Biochemist: The target is L-rhamnose mutarotase from Rhizobiaceae: MGSTKAFLLRIRQGKIAEYKRRHAQIWPEMVEALEQLGYRHYDIFVHEDSGCVFGHVLIDSTVTGQADHPTILRWRAYMADVLEMDGDLPVQEALEKVFALSHHV

The starting minibinder is: NNYEKLSEEEYEEVKIKLRKLAKKIVEEYGDLKLSKIYLIASKYGSEVLEDDYGIENPDYPSELMRAVFEYVDEYLAEKEANQ

Folding the sequences together gives this model.
Amino acid sequence: MGSTKAFLLRIRQGKIAEYKRRHAQIWPEMVEALEQLGYRHYDIFVHEDSGCVFGHVLIDSTVTGQADHPTILRWRAYMADVLEMDGDLPVQEALEKVFALSHHV
Amino acid sequence: NNYEKLSEEEYEEVKIKLRKLAKKIVEEYGDLKLSKIYLIASKYGSEVLEDDYGIENPDYPSELMRAVFEYVDEYLAEKEANQ
């Protein structure tokens, strides 16, 4: 069983189409790395008018993984020209969960 | 959707340039945090593709940028093994 989390990223002006294209062609090793880190569900939503990106993920809490997986670091570096950056990493804001409704089967 | 492709010769030339770039990056910046090394590799790798080859198709940058990271990892491993 895992927990859901959400986060916010910001796309640089003029880069929304490129952001979408790179995710449509995501590296196979990124998918593998996310699976190894316990990601069981991962949706990314783009709000084009603001350039905001919203990630919503389900992470298996029984999987122990290193936060700085090298493949994730390479992907973040690759995405630096399309995402707003704070130093060497994308600006990323954790979002507060204020309501949850779950329908288990 | 039309993507520009490099010839086989140009592709091999690009890989040779990226490998030389990766070596220089590790020689100069190899003691930095891995995230910073990768950011430097991404920036300079993109500059090689854009400035030297005029590559505007992200498909080429993605595949060749993966190669830059692989070459950097190889030289980082060599550096660590020689310490």
């Amino acid at each position: 069983m895992g927990s859901t989390k959400a986060f916010l990223l910001r796309i640089r002006q003029g880069k929304i189409a490129e952001y979408k294209r790179r995710h449509a062609q995501i590296w196979p090793e990124m998918v593998e790395a996310l699976e190894q880190l316990g990601y069981r569900h991962y949706d990314i939503f783009v709000h084009e008018d603001s350039g905001c990106v919203f990630g919503h993920v389900l992470i298996d809490s029984t999987v122990t993984g290193q936060a700085d997986h090298p493949t994730i670091l390479r992907w973040r570096a690759y995405m630096a020209d399309v995402l707003e950056m704070d130093g060497d990493l994308p600006v990323q804001e954790a979002l507060e969960k204020v309501f949850a409704l779950s329908h288990h089967v | 959707n039309n993507y520009e492709k490099l010839s086989e010769e140009e592709y091999e030339e690009v890989k040779i340039k990226l490998r030389k770039l990766a070596k220089k990056i590790v020689e100069e910046y190899g003691d930095l945090k891995l995230s910073k090394i990768y950011l430097i590799a991404s920036k300079y790798g993109s500059e090689v593709l854009e400035d030297d080859y005029g590559i505007e198709n992200p498909d080429y940058p993605s595949e060749l940028m993966r190669a830059v990271f692989e070459y950097v990892d190889e030289y980082l491993a060599e550096k660590e093994a020689n310490q």

Structural biologist: All structures and outcomes here are predicted, and none is measured.

Biochemist: Suppose L39->I + F69->L enters the binder. L39, on helix 2, touches target D88, while F69, on helix 3, lies against target W27, R74, A77 and Y78. What happens to binding?

Structural biologist: It is predicted to weaken, so the starting design remains the current lead. I39 adds target A77, but L69 loses W27 and A77. The smaller side chain may underfill that patch, though the two mutations aren't separated.

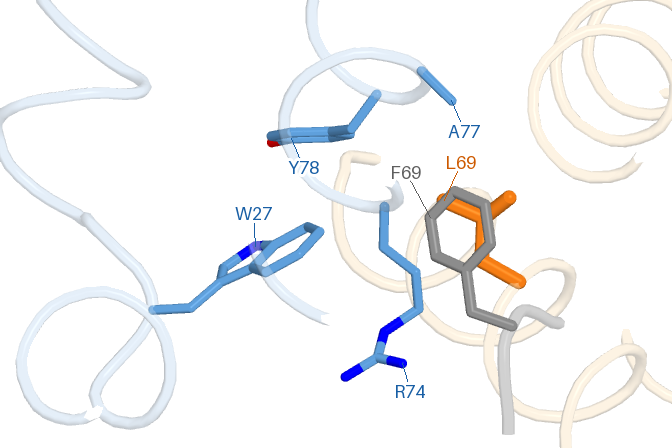
Binder F69->L beside target W27, R74, A77 and Y78, with the old side chain gray, the new one orange and target residues blue. The close-ups each come from a single predicted structure, whose polar contacts are dashed; the text counts only contacts that most of the models share.

Biochemist: Does K24->E + K36->R favour or disfavour binding? K24, on helix 1, has no steady target contact, and K36, on helix 2, touches target D88.

Structural biologist: Neither, by prediction, so neither is kept. E24 stays out of contact, and R36 adds a salt bridge to target D88 without evident benefit.

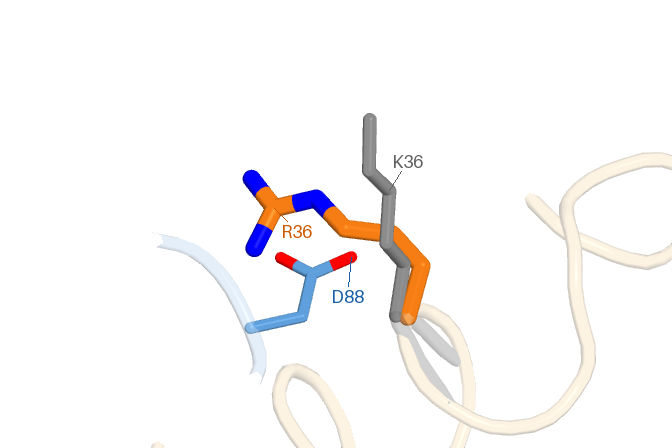
Binder K36->R beside target D88.

Biochemist: Binder S35, on helix 2, hydrogen-bonds to target D88, while V68, on helix 3, lacks a regular partner. My claim is that S35->A + V68->L beats the current lead. Do you agree?

Structural biologist: I agree: it is predicted to bind better and becomes the current lead. A35 trades the hydrogen bond for packing against target L73, and L68 remains off the interface. Binder K36 gains a salt bridge to D88, and L39 reaches target A77. A methyl group plausibly suits the nonpolar L73, although L68 could help internally.

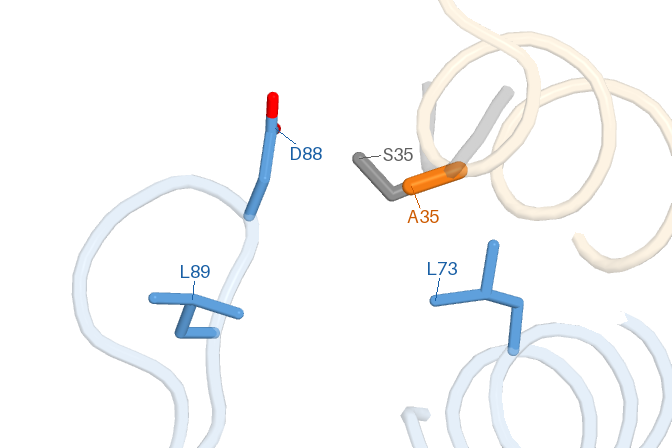
Binder S35->A beside target L73, D88 and L89.

Biochemist: Can you tell me whether E56->R + P58->W improves or worsens binding? Loop residue E56 makes no lasting contact, and the backbone of P58, on helix 3, hydrogen-bonds to target R21.

Structural biologist: The prediction looks neutral, and the current lead stays. R56 finds no partner, while W58 rests against target E18 and R21 without the hydrogen bond, perhaps an even trade.

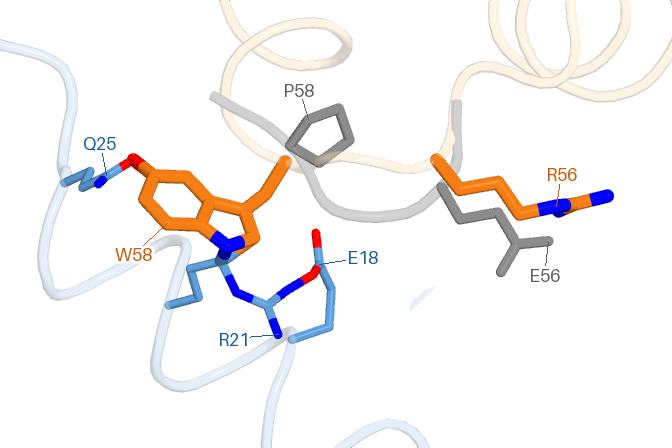
Binder E56->R + P58->W with target E18, R21 and Q25.

Biochemist: Would Y38->Q + D59->Q be worth keeping? Y38, on helix 2, lies against target L73 and R74 and hydrogen-bonds to R74. D59, on helix 3, has no steady contact.

Structural biologist: No, predicted binding declines sharply. Q38 still touches both residues and bonds to the R74 backbone, and Q59 reaches target R22 and Y78, but binder L34 loses target P70. I suspect the added contacts cannot replace a broad aromatic ring.

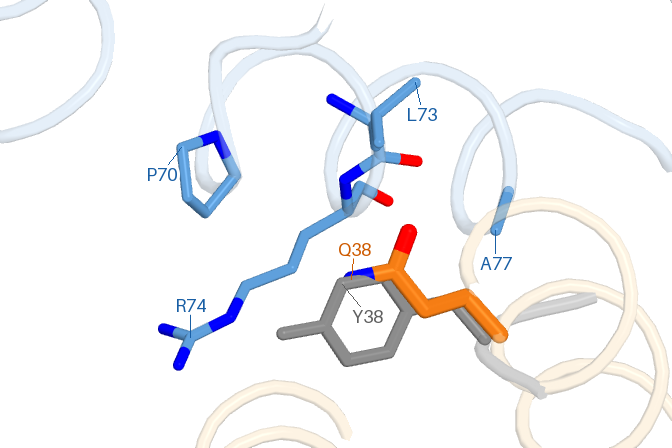
Binder Y38->Q beside target P70, L73, R74 and A77.

Biochemist: Suppose the variant is E4->P + S46->K. Loop residue E4 is off the interface, and S46, on helix 2, only grazes target D81. What happens?

Structural biologist: Binding is expected to improve, and both mutations carry forward. K46 forms a salt bridge with target D81, touches Y78 and hydrogen-bonds to its backbone, despite the nearby positive R22. Since P4 makes no contact, the long, positive lysine is the likelier contributor.

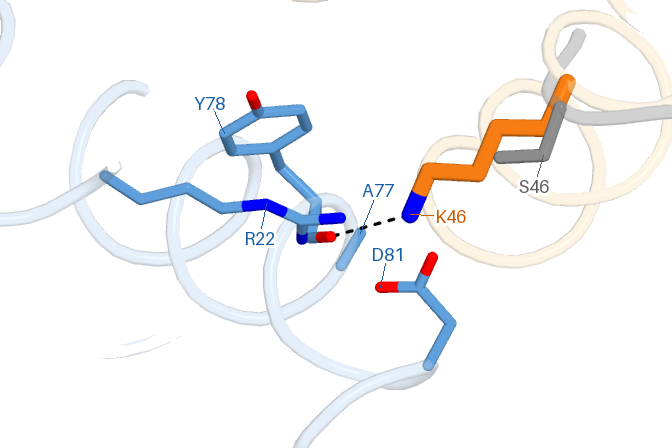
Binder S46->K beside target R22, A77, Y78 and D81.

Biochemist: Comment on whether L34->E + R66->E favours binding. L34, on helix 2, covers target P70 and L73. R66, on helix 3, lies against target W27 and forms a salt bridge with E29.

Structural biologist: It strongly disfavours predicted binding and is dropped. No reliable bound arrangement emerges, so there are no new contacts to read. Plausibly, one glutamate puts charge on a nonpolar patch and the other repels target E29.

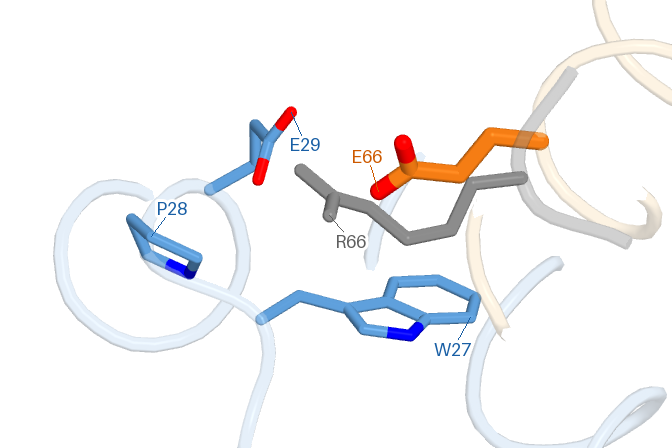
Binder R66->E with target W27, P28 and E29.

Biochemist: Binder K46 engages target Y78 and D81, and loop residue N57 touches target E18. I claim K46->E + N57->Q binds better than the current lead. Agree or disagree?

Structural biologist: Disagree; it is predicted to bind worse and isn't kept. Q57 hydrogen-bonds to target K15 and D81, but E46 loses Y78 and sets a negative charge beside D81. Turning attraction into repulsion probably outweighs the gains.

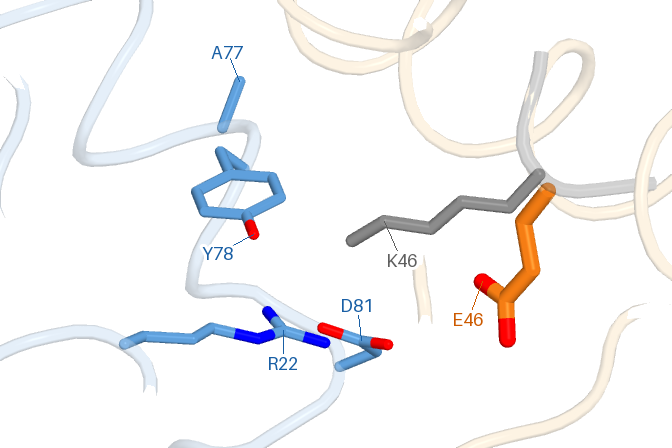
Binder K46->E beside target R22, A77, Y78 and D81.

Biochemist: Does Y38->W + F69->I improve or worsen binding? Y38 now covers target P70, L73 and R74, and F69 meets target W27, R74, A77 and Y78.

Structural biologist: It greatly worsens modelled binding, so the current lead stands. The variant cannot be placed on the target with confidence. Tryptophan may be too bulky, or branched isoleucine may be a poor substitute for a flat ring.

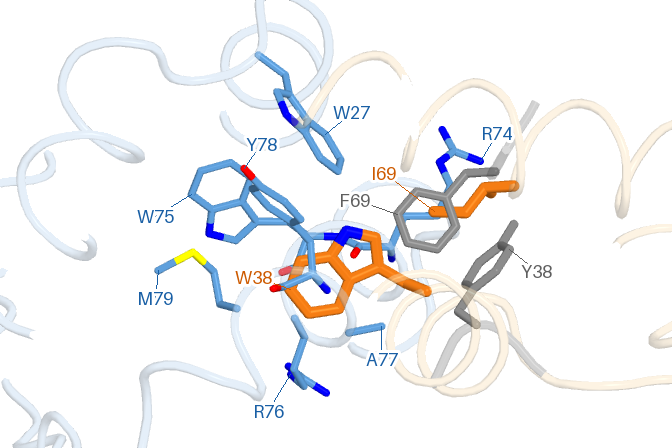
Binder Y38->W + F69->I, laid onto the earlier design's pose, with target residues including W27, R74, A77 and Y78.

Biochemist: If D59->S + R66->F were adopted, would it be worth keeping? D59 has no regular partner, while R66 engages target W27 and E29.

Structural biologist: No, computed binding declines. F66 touches both residues but cannot form the salt bridge, and S59 just brushes target E18. Binder S62 gains a backbone hydrogen bond to W27, yet the lost charge pair seems to matter more.

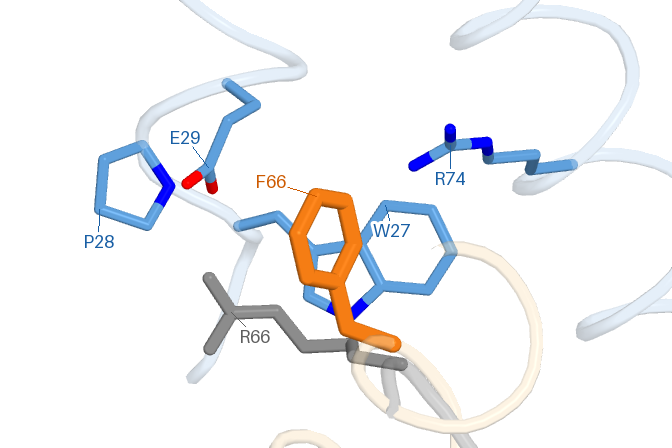
Binder R66->F beside target W27, P28, E29 and R74.

Biochemist: Suppose P61->Y + E70->D is introduced. Both sit on helix 3 without steady target contacts. How does binding respond?

Structural biologist: It is predicted to improve, making this the current lead. Y61 packs against target Y78, and D70 forms a salt bridge with target R74. Either could explain the gain, which comes even though binder Y38 and K46 lose their hydrogen bonds.

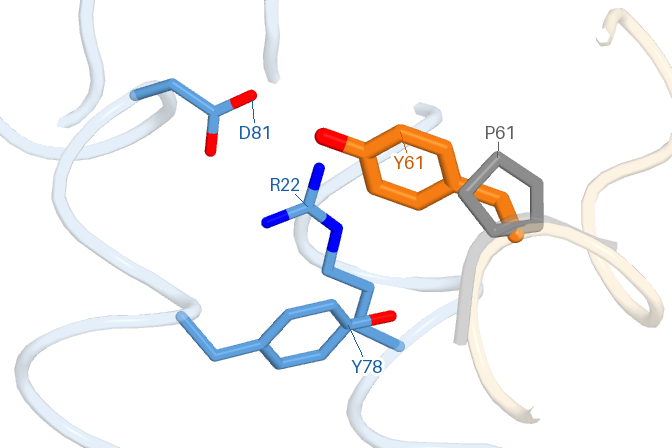
Binder P61->Y beside target R22, Y78 and D81.

Biochemist: Does L34->I + R66->M favour or disfavour binding? L34 still covers target P70 and L73, and R66 still engages target W27 and E29.

Structural biologist: It disfavours predicted binding and is set aside. I34 only skims target L73, while M66 keeps W27 but loses the E29 salt bridge. Shape may matter at the first site and charge at the second.

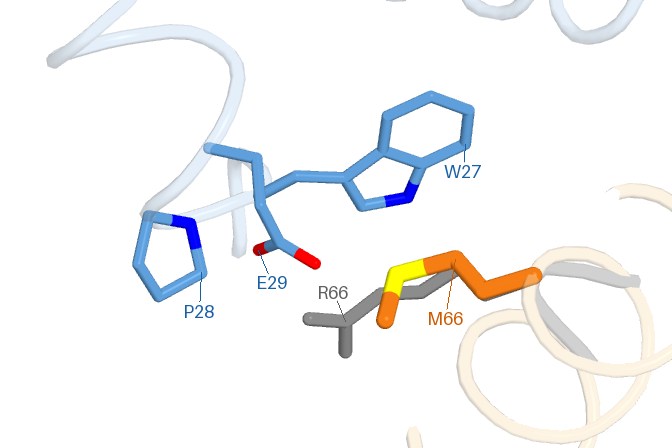
Binder R66->M beside target W27, P28 and E29.

Biochemist: Binder K36 and K46 form salt bridges with target D88 and D81, respectively. Would you agree that K36->Y + K46->E beats the current lead?

Structural biologist: No, it is expected to bind far worse, so both lysines stay. Y36 and E46 still touch those aspartates, but both bridges vanish. E46 again faces a like charge, probably a substantial part of the cost.

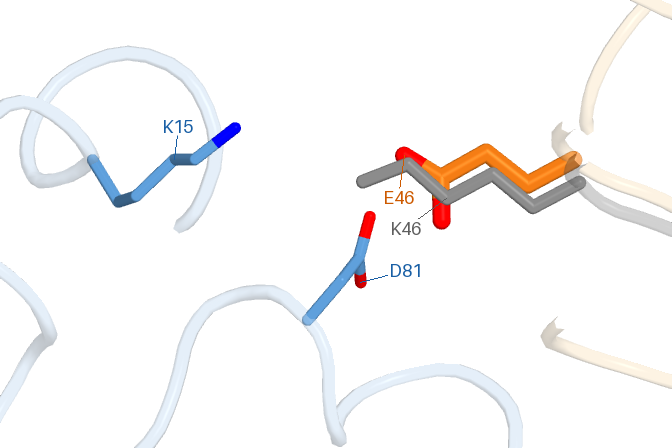
Binder K46->E beside target K15 and D81.

Biochemist: Can you tell me whether L34->N + S42->Q helps or hurts? L34 meets target P70 and L73. S42, on helix 2, touches target A77 and hydrogen-bonds to its backbone.

Structural biologist: It hurts predicted binding badly and is dropped. N34 scarcely reaches target L73, Q42 touches A77 without the hydrogen bond, and binder Y38 loses target P70. A new salt bridge from binder D59 to target R21 apparently cannot offset the lost nonpolar packing.

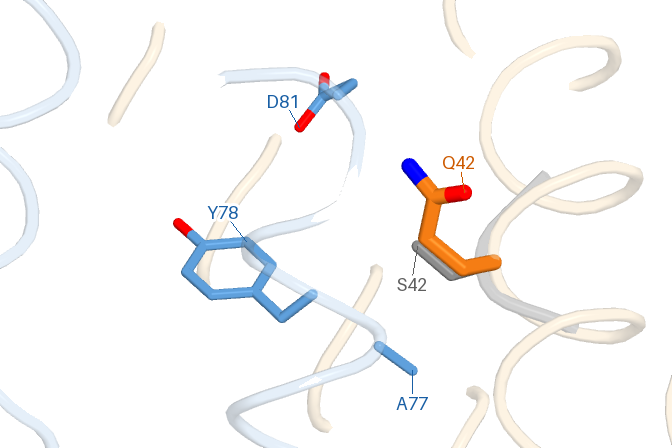
Binder S42->Q beside target A77, Y78 and D81.

Biochemist: Would K36->Q + S42->M be worth adopting? K36 pairs with target D88, and S42 bonds to the backbone of target A77.

Structural biologist: Not especially; predicted binding hardly changes, and the current lead stays. Q36 hydrogen-bonds to D88, and M42 lies against target A77 and Y78, both of which binder F69 loses. The new contacts may roughly replace the old.

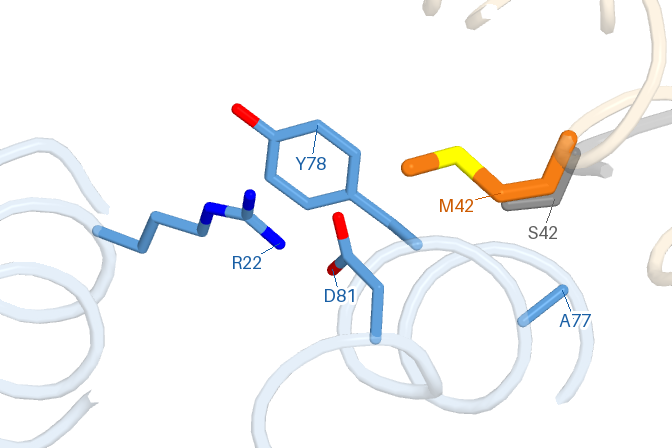
Binder S42->M beside target R22, A77, Y78 and D81.

Biochemist: Suppose the binder takes Y53->F + S62->E. Y53, on helix 2, has no lasting contact, and S62, on helix 3, hydrogen-bonds to target W27. What happens?

Structural biologist: Little change is predicted, so neither is kept. F53 stays out of contact. E62 retains the W27 bond, adds one to target Y78 and forms a salt bridge with R21. However, binder L34 loses target P70 and A35 loses target L73, which may cancel the benefit.

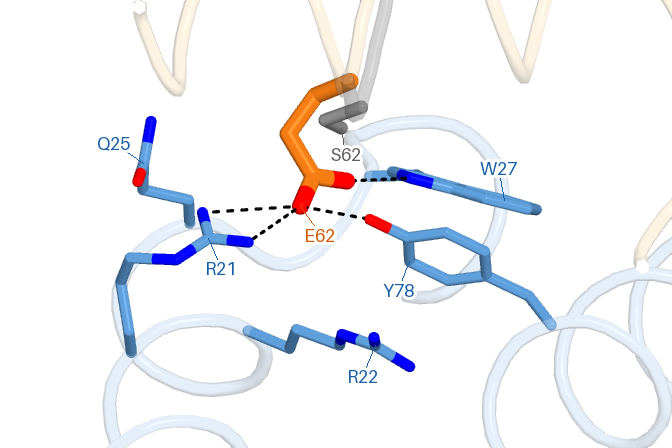
Binder S62->E beside target R21, R22, Q25, W27 and Y78.

Biochemist: Comment on whether K36->H + Y38->D favours binding. K36 pairs with target D88, and Y38 spans target P70, L73 and R74.

Structural biologist: It strongly disfavours computed binding and isn't kept. H36 hydrogen-bonds to D88 and D38 forms a salt bridge with R74, but binder positions 34, 35 and 38 all lose their hold on the target's P70 and L73 patch. Removing the ring is the likelier cause, since an earlier variant tolerates glutamine at 36.

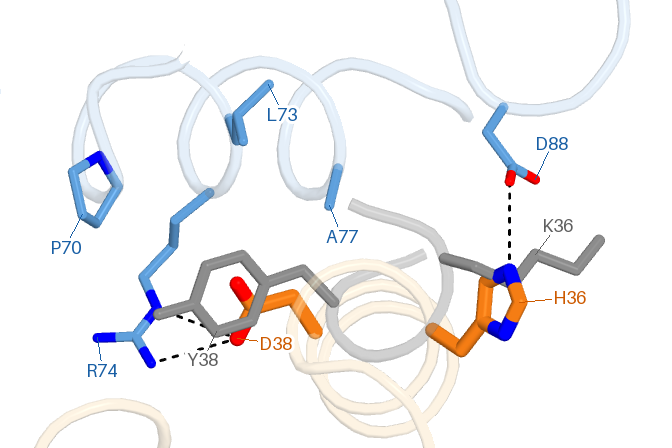
Binder K36->H + Y38->D with target P70, L73, R74, A77 and D88.

Biochemist: Which design is best overall?

Structural biologist: The one carrying E4->P + S35->A + S46->K + P61->Y + V68->L + E70->D. It is predicted to bind far better than the start, with a confidently modelled interface: NNYPKLSEEEYEEVKIKLRKLAKKIVEEYGDLKLAKIYLIASKYGKEVLEDDYGIENPDYYSELMRALFDYVDEYLAEKEANQ

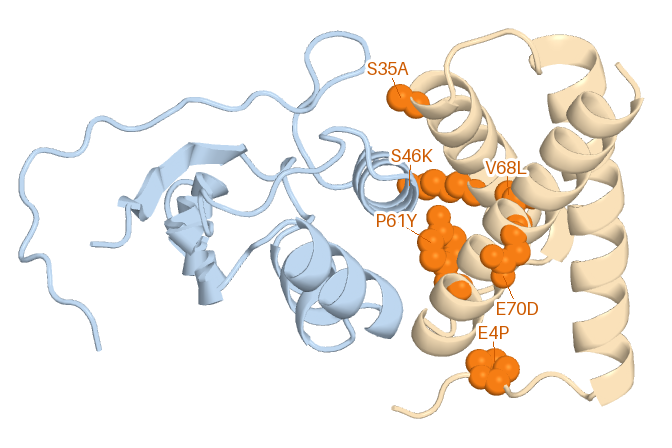
The final complex, with the target pale blue, the binder pale orange and side chains that differ from the start as orange spheres.

Biochemist: What does this target want from a binder?

Structural biologist: The predictions favour nonpolar packing by helices 2 and 3, bordered by complementary charges, though paired mutations leave each residue's role an inference. On the binder, they favour leucine at 34, alanine at 35 and tyrosine at 38 over the target's P70 and L73 patch. Phenylalanine at 69 covers target W27, R74, A77 and Y78, with binder Y61 and M65 also against Y78.

They favour positive side chains at binder 46 and 66, facing target D81 and E29, and aspartates at binder 70 and 73, facing target R74. Binder positions 36, 42, 58 and 62 look more tolerant. The changes to avoid are acids at 46 or 66, polar residues at 34, and loss of the rings at 38 or 69. An added salt bridge is not expected to pay if it costs that central packing.